Reshaping a minibinder against an archaeal thioredoxin

The target is a thioredoxin from Archaea: MASPVDVDENRLDGFLGDNPVAVIDFWGVSCMPCKVMDPLIDQLAEEYSGRCAFGKFRVDGKWKLVGRRYNVMSVPTLLVYKDGKNVKRMTGYSPRSTIKTLRDTIEALV

The starting binder is: DNAEEEDQRRFERLYRRIRRMLRRRGSLDFYIEGAYIVGDVAYAQVVNARTKKTELYRFDPETDRLTLIQ

The two are predicted to dock like this:
């Protein structure tokens, strides 16, 4: 499992059930910082293969759904799950903190 | 962790300012699609959900100002 898996509202629960530690990357096609994060997320997915699963949730056309169901109001948004429960939320992209905090969060859970 | 907390506070202030601006314009059909920080300055792309038109805003924490750049 070397790269992130595409998920949607129908697959997310199963994905979280299959992976005790999981990160969901909510993104959109017009989101420039989402594209900046893509290679960094890919590197983390490879690094944590077998220990933390990564999913990507495309929000285009689904903003009301992701807002109501996941409280996602902007992209990028990273949600970290442990045993199906959301334990960390990070919004926006900051070069100094986003990936470092995500890595630190994963390390505390695996 | 302090940097992450500070960055998240800056994003929250940015989102609040954008939503206030949109409310004054009488539109709630906008989405924040591309929030990021460069240095101490936060940026957000605001997308009209119907027309797909986009605007890029800069938020300066020192002045508490939201400025349209594109």
């Amino acid at each position: 499992m070397a790269s992130p898996v595409d998920v949607d509202e129908n697959r997310l629960d199963g994905f979280l059930g299959d992976n005790p530690v999981a990160v969901i990357d909510f993104w959109g096609v017009s989101c420039m910082p989402c594209k900046v994060m893509d290679p960094l997320i890919d590197q983390l997915a490879e690094e944590y293969s077998g220990r933390c699963a990564f999913g990507k949730f495309r929000v285009d056309g689904k903003w009301k759904l992701v807002g109501r169901r996941y409280n996602v109001m902007s992209v990028p948004t990273l949600l970290v799950y442990k045993d199906g429960k959301n334990v960390k939320r990070m919004t926006g992209y900051s070069p100094r903190s986003t990936i470092k905090t995500l890595r630190d969060t994963i390390e505390a859970l695996v | 962790d302090n940097a992450e907390e500070e960055d998240q506070r800056r994003f929250e202030r940015l989102y609040r300012r954008i939503r206030r601006m949109l409310r004054r314009r009488g539109s709630l059909d906008f989405y924040i699609e591309g929030a990021y920080i460069v240095g101490d300055v936060a940026y957000a792309q605001v997308v009209n959900a119907r027309t797909k038109k986009t605007e890029l805003y800069r938020f300066d924490p020192e002045t508490d100002r939201l400025t349209l750049i594109q």

Every structure and binding outcome here comes from computation, not from measurement.

How does predicted affinity change with E4Q, Y15T, Y31S and I32N? It falls sharply. On the binder's first helix, Gln4 cannot keep the salt bridge to target Lys88, and the shorter Thr15 loses tyrosine's packing and hydrogen bond with target Thr91. On the first strand, Ser31 and Asn32 retain the old contacts. No single swap can be blamed, and the starting design remains the incumbent, the best so far.

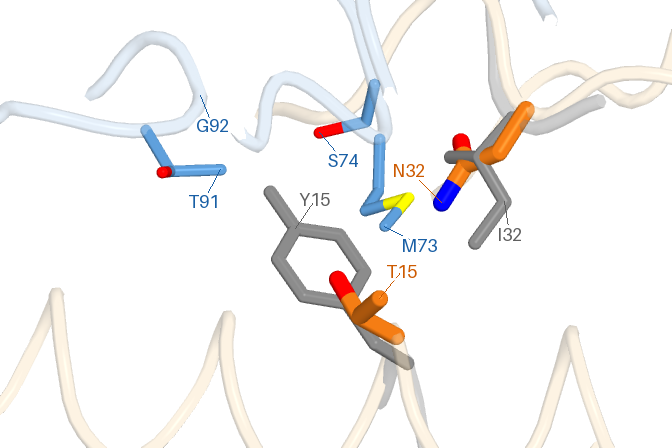
I32N and Y15T near target Ser74 and Thr91, with old side chains gray, new ones orange and target residues blue. In every panel, a dashed line is a polar contact in that particular model; some don't hold up in repeat predictions, and the text doesn't count them.

Is predicted binding lost with Q45Y? Yes, it declines steeply. Gln45, on the binder's second strand, only grazes target Ser30, yet the mutant has no reliable modelled placement. A rigid ring may fit poorly here, but that faint contact does not explain the drop.

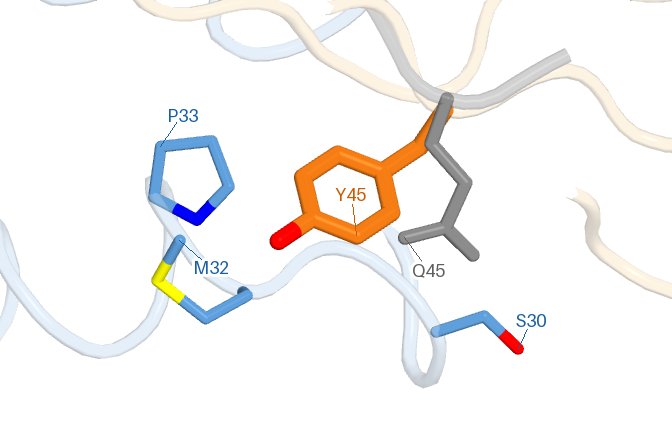
Q45Y, laid onto the earlier pose, near target Ser30, Met32 and Pro33.

Is the predicted effect of Q8E on affinity positive, negative or null? Negative. The binder's Gln8 packs against target Met90 and hydrogen-bonds to the backbone and side chain of target Thr91. Glu8 trades all this for a salt bridge to target Lys88. Glutamine's amide can donate hydrogen bonds as well as accept them, which may be why it suits this spot better than a carboxylate.

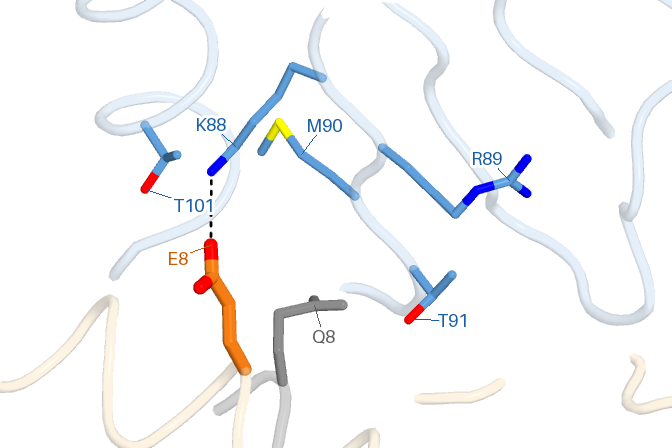
Q8E near target Lys88, Met90 and Thr91.

Would dropping the I32K and E33D mutant mean missing a better binder? No, predicted binding is far weaker. In the incumbent, Ile32 rests on target Ser74 and pairs backbones with target Val75, while Glu33 lies against target Ser30, Cys31 and Val75. The mutant cannot be placed with confidence. Both new residues favor strands less than isoleucine does, so the pairing may suffer.

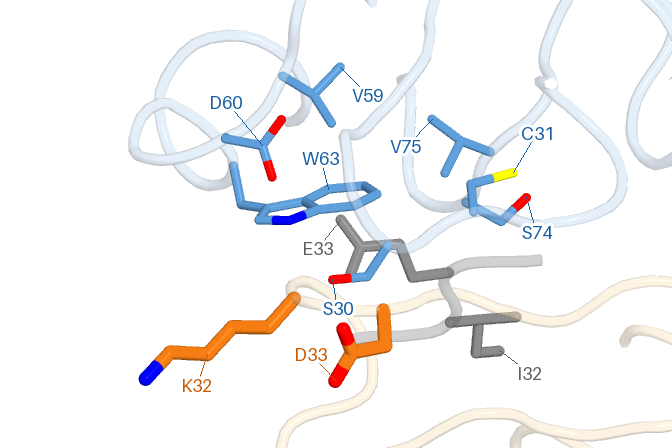
E33D and I32K, laid onto the earlier pose, near target Ser30, Cys31, Ser74 and Val75.

What does V47L do to predicted affinity? It raises it. Val47, on the binder's second strand, has no lasting contact with the target, whereas the longer leucine just reaches target Trp63. Nonpolar contact with that ring plausibly helps, light as it is. This mutant becomes the incumbent.

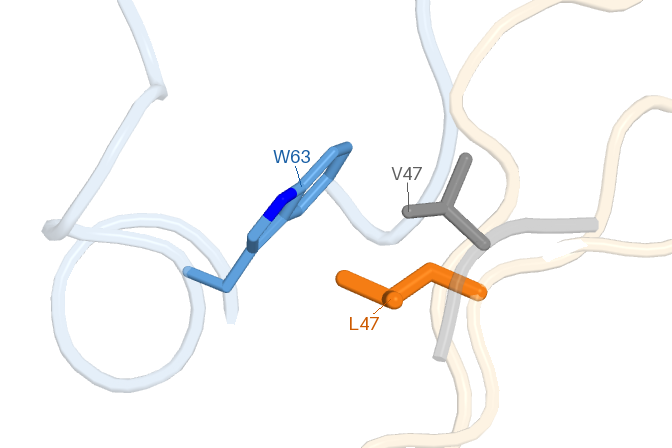
V47L beside target Trp63.

Does V38A cost any predicted binding? No, it is about preserved. Neither valine nor alanine at this position on the binder's first strand stays in touch with the target. With nothing gained, the incumbent keeps Val38.

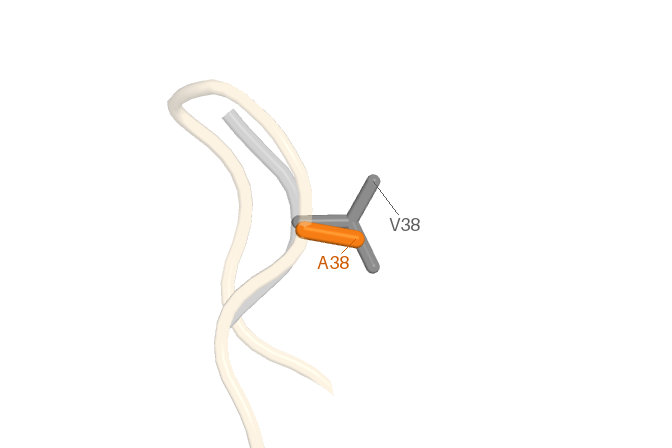
V38A, with no target residue close enough to be drawn.

Is the modelled effect of F11L, E33L, A35R and L47N positive, negative or null? Strongly negative. Binder position 11 loses its packing on target Thr91 and Tyr93, Asn47 gives up target Trp63, and Leu33 keeps only the same faint contacts. Arg35 adds hydrogen bonds to target Ser74 and Thr91, but the binder's Ile32 loses its backbone bonds to target Met73 and Val75. The weakened strand pairing may outweigh the new bonds.

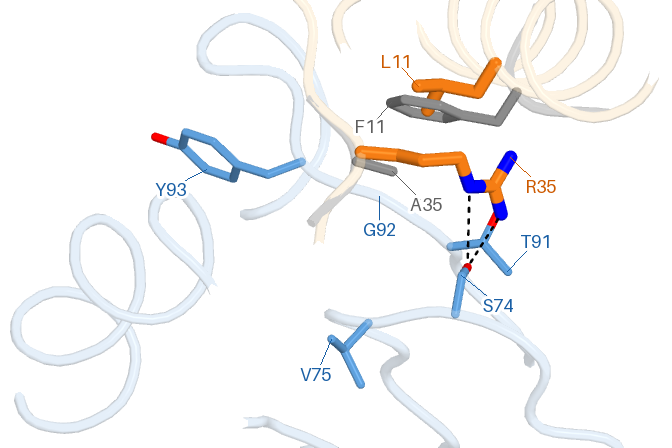
A35R and F11L near target Ser74, Val75, Thr91 and Tyr93.

Would passing over R10L, Y15L, I32R and E33F mean missing an improvement? No, predicted binding drops heavily. Leu10 removes a positive charge near target Arg96, and binder position 15 moves from target Met73 to Ser74. Arg32 turns toward target Trp63, while Phe33 takes over Ile32's contacts with target Ser74 and Val75. The binder's strand appears to slip out of register, and its Tyr31 leaves the tryptophan.

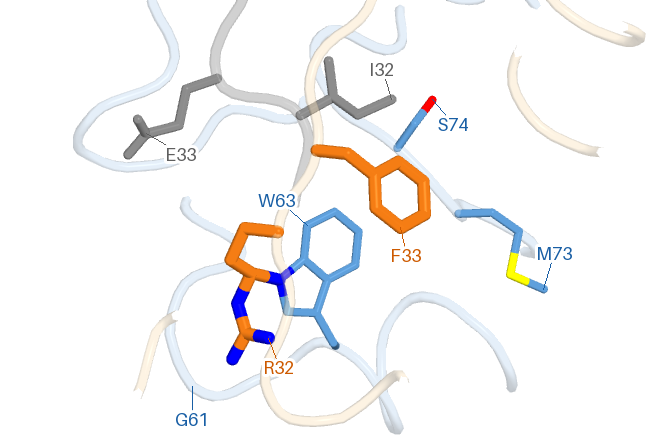
I32R and E33F near target Trp63, Met73 and Ser74, with the old binder laid onto the new pose.

How does predicted affinity respond to E4A, Y31F, I37A and Q45R? It rises. Where the binder's Tyr31 packs on target Trp63 and Met73, Phe31 also reaches Val59, Ser74 and Val75. Shedding the hydroxyl may let the ring settle into this largely nonpolar patch. Ala37 preserves the backbone bond to target Tyr93, while Ala4 loses the salt bridge to target Lys88 and Arg45 loses a hydrogen bond to target Ser30. The credit cannot be divided, and all four swaps pass into the new incumbent.

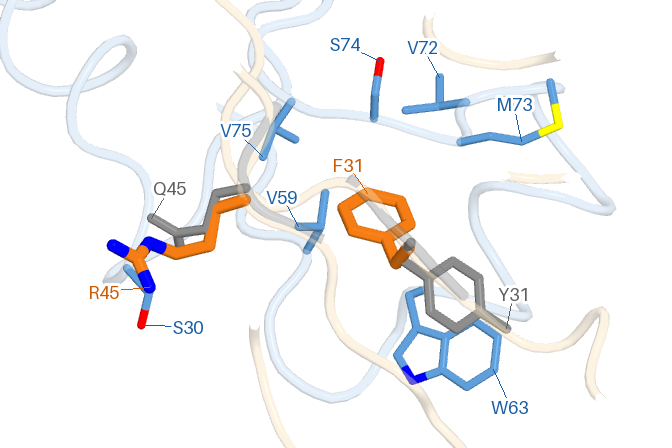
Y31F and Q45R near target Ser30, Val59, Trp63, Met73 and Val75.

Is predicted binding lost with F11Y and Y15D? Yes, severely, and the model finds no dependable arrangement for the complex. The incumbent's Phe11 lies over target Thr91, Gly92 and Tyr93, and its Tyr15 rests on target Met73. Adding a hydroxyl and a charge to this packed face of the helix may be costly, though either swap could be responsible.

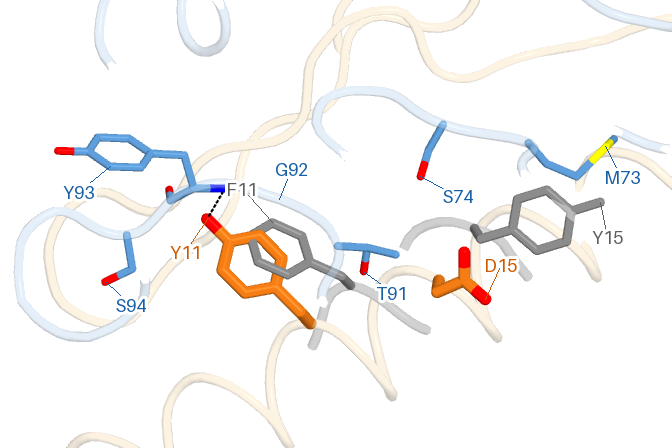
F11Y and Y15D near target Met73, Thr91, Gly92 and Tyr93.

Do Y15L and A49L have a positive, negative or null effect on predicted affinity? Positive. Binder position 15 shifts from target Met73 to Thr91, and Leu49, in a loop, offers target Trp63 more nonpolar surface than alanine does. The binder's Ala4 also packs on target Ser97 and Lys100 and gains a backbone hydrogen bond to Thr101. Y15L featured in an earlier losing mutant, so its value may depend on its company. Both swaps join the incumbent.

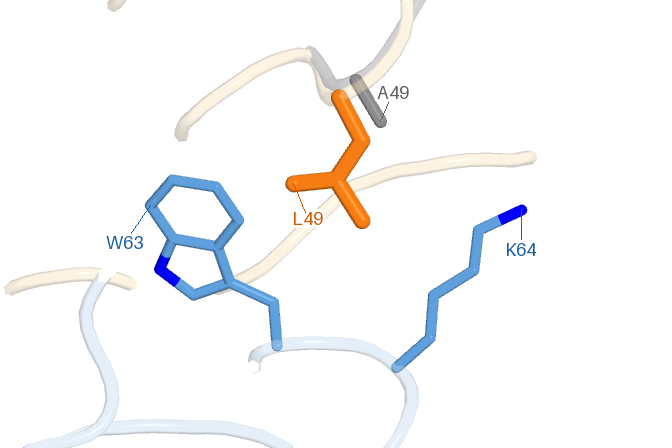
A49L near target Trp63 and Lys64.

Would skipping F11L mean missing a better binder? No, it is predicted to bind about the same. Leucine covers target Gly92, Tyr93 and Ser94 as phenylalanine does, suggesting that an aromatic ring is not essential at this helix position. The incumbent keeps Phe11.

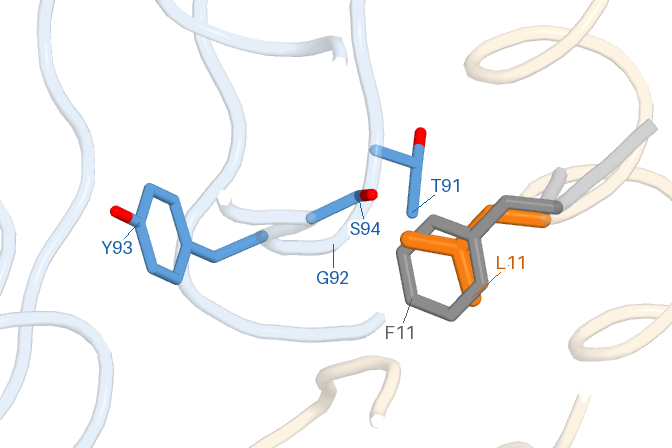
F11L near target Gly92, Tyr93 and Ser94.

What happens to predicted affinity with E12P, I32F, E33K and L49F? It plunges, and no trustworthy binding geometry emerges. The incumbent's Glu12 packs on target Met90 and Thr91, and proline tends to break a helix like the one it sits in. The other swaps alter the strand that pairs with target Met73 and Val75 and the loop resting on target Trp63, so the cause stays open.

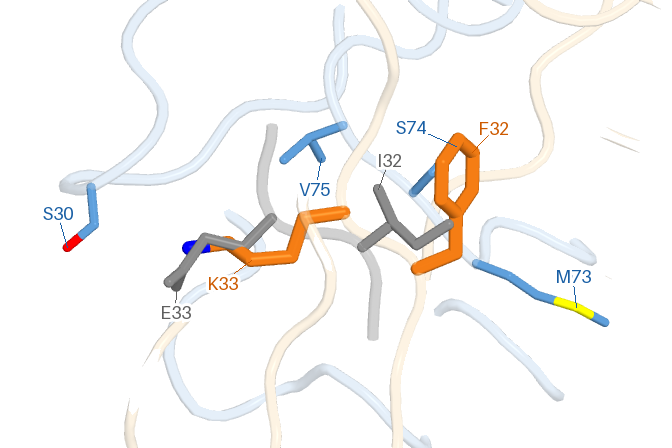
I32F and E33K, laid onto the earlier pose, near target Ser30, Met73, Ser74 and Val75.

Do Q8E and E12D cost predicted binding? Yes, it declines. The binder's Gln8 by now hydrogen-bonds to target Thr91, Ser97 and Thr98, and Glu8 again exchanges such bonds for a salt bridge to target Lys88. The shorter Asp12 loses target Met90 and Thr91, and the binder's Ala4 loses its contacts too. Precise reach and hydrogen bonding seem to matter more here than an extra charge pair.

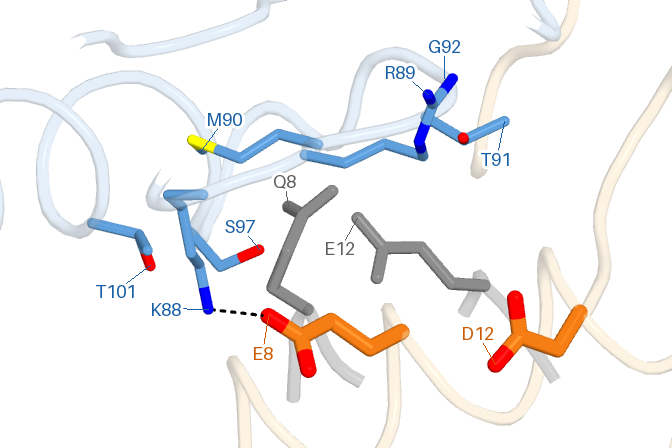
Q8E and E12D near target Lys88, Met90, Thr91 and Ser97.

Is the computed effect of E5D and A35S positive, negative or null? Essentially null. The binder's Asp5 keeps the salt bridge to target Lys88, though not the packing on Thr101. Ser35 keeps both backbone bonds to target Val75 and Tyr93, which a small side chain presumably leaves undisturbed. Neither swap is carried forward.

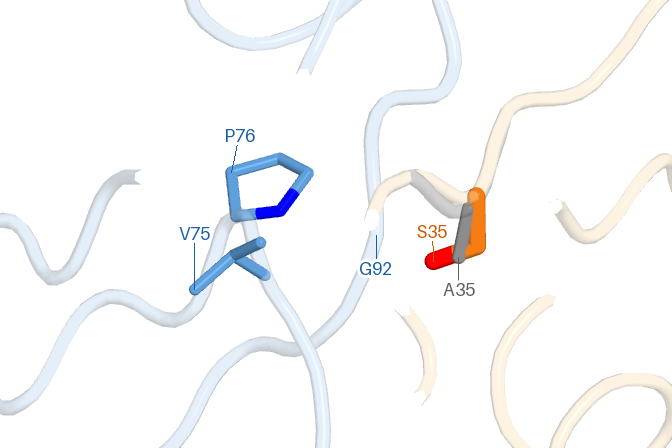
A35S near target Val75, Pro76 and Gly92.

Would leaving out F11M, F31L, E33D and L49Q mean missing a gain? No, predicted binding weakens. The binder's Phe31 spans target Val59, Trp63, Val66 and the stretch from Val72 to Val75, but Leu31 reaches only the tryptophan. Polar Gln49 leaves that ring, Met11 retains only target Gly92, and Asp33 changes little. Lost packing is the likely cause, though it cannot be pinned on one swap.

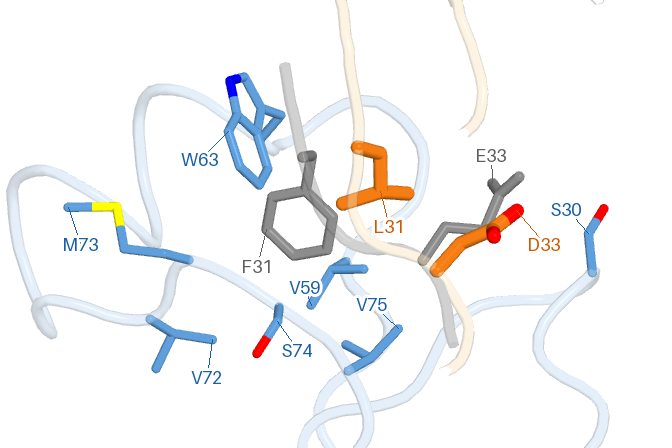
F31L and E33D near target Ser30, Val59, Trp63, Met73 and Val75.

How does D7N change predicted affinity? It holds roughly steady. The binder's Asp7 forms a salt bridge with target Arg96 and hydrogen bonds with Ser94 and Ser97, whereas Asn7 merely brushes Arg96 and Ser97. The contacts do not explain why this costs so little. Asp7 stays.

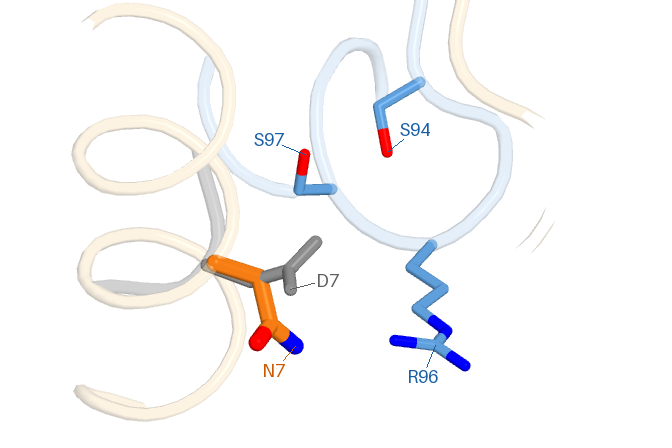
D7N near target Ser94, Arg96 and Ser97.

Is predicted binding lost with E33L? No, it is largely preserved. The binder's Glu33 only skims target Ser30, Cys31 and Val75. Leu33 packs on target Trp63, but the binder's Lys52 loses that same contact, so the changes may cancel. The incumbent stands.

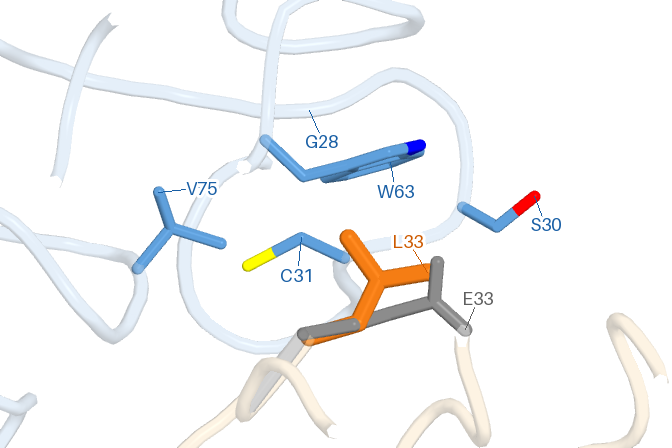
E33L near target Ser30, Cys31, Trp63 and Val75.

The best design overall carries E4A, Y15L, Y31F, I37A, Q45R, V47L and A49L. It is predicted to bind far better than the start, with a confidently modelled interface, and its sequence is: DNAAEEDQRRFERLLRRIRRMLRRRGSLDFFIEGAYAVGDVAYARVLNLRTKKTELYRFDPETDRLTLIQ

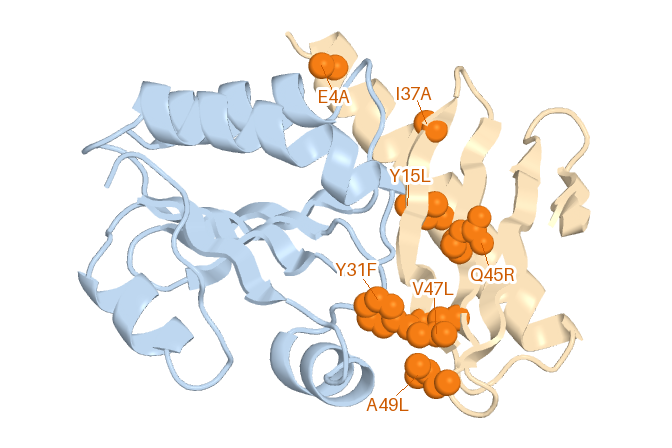
The final complex, with the target pale blue, the binder pale orange and side chains that differ from the start as orange spheres.

For this target, the predictions favor a binder strand whose backbone at positions 32, 35 and 37 pairs with target Met73, Val75 and Tyr93. Isoleucine serves at 32, and small side chains suffice at 35 and 37. They also favor nonpolar packing around target Trp63, with phenylalanine at binder position 31 and leucines at 47 and 49.

On the binder's helix, they favor glutamine at 8 for its hydrogen bonds, glutamate at 12 to reach target Met90 and Thr91, phenylalanine or leucine at 11, and leucine at 15. Salt bridges look less decisive, since Asp7 can lose its own at little predicted cost. The clearest swaps to avoid are Q8E and Q45Y, each unfavorable alone. Replacing Ile32, putting a small polar residue at 15 or proline at 12, and stripping packing from target Trp63 also accompany predicted losses, though only in combination with other swaps.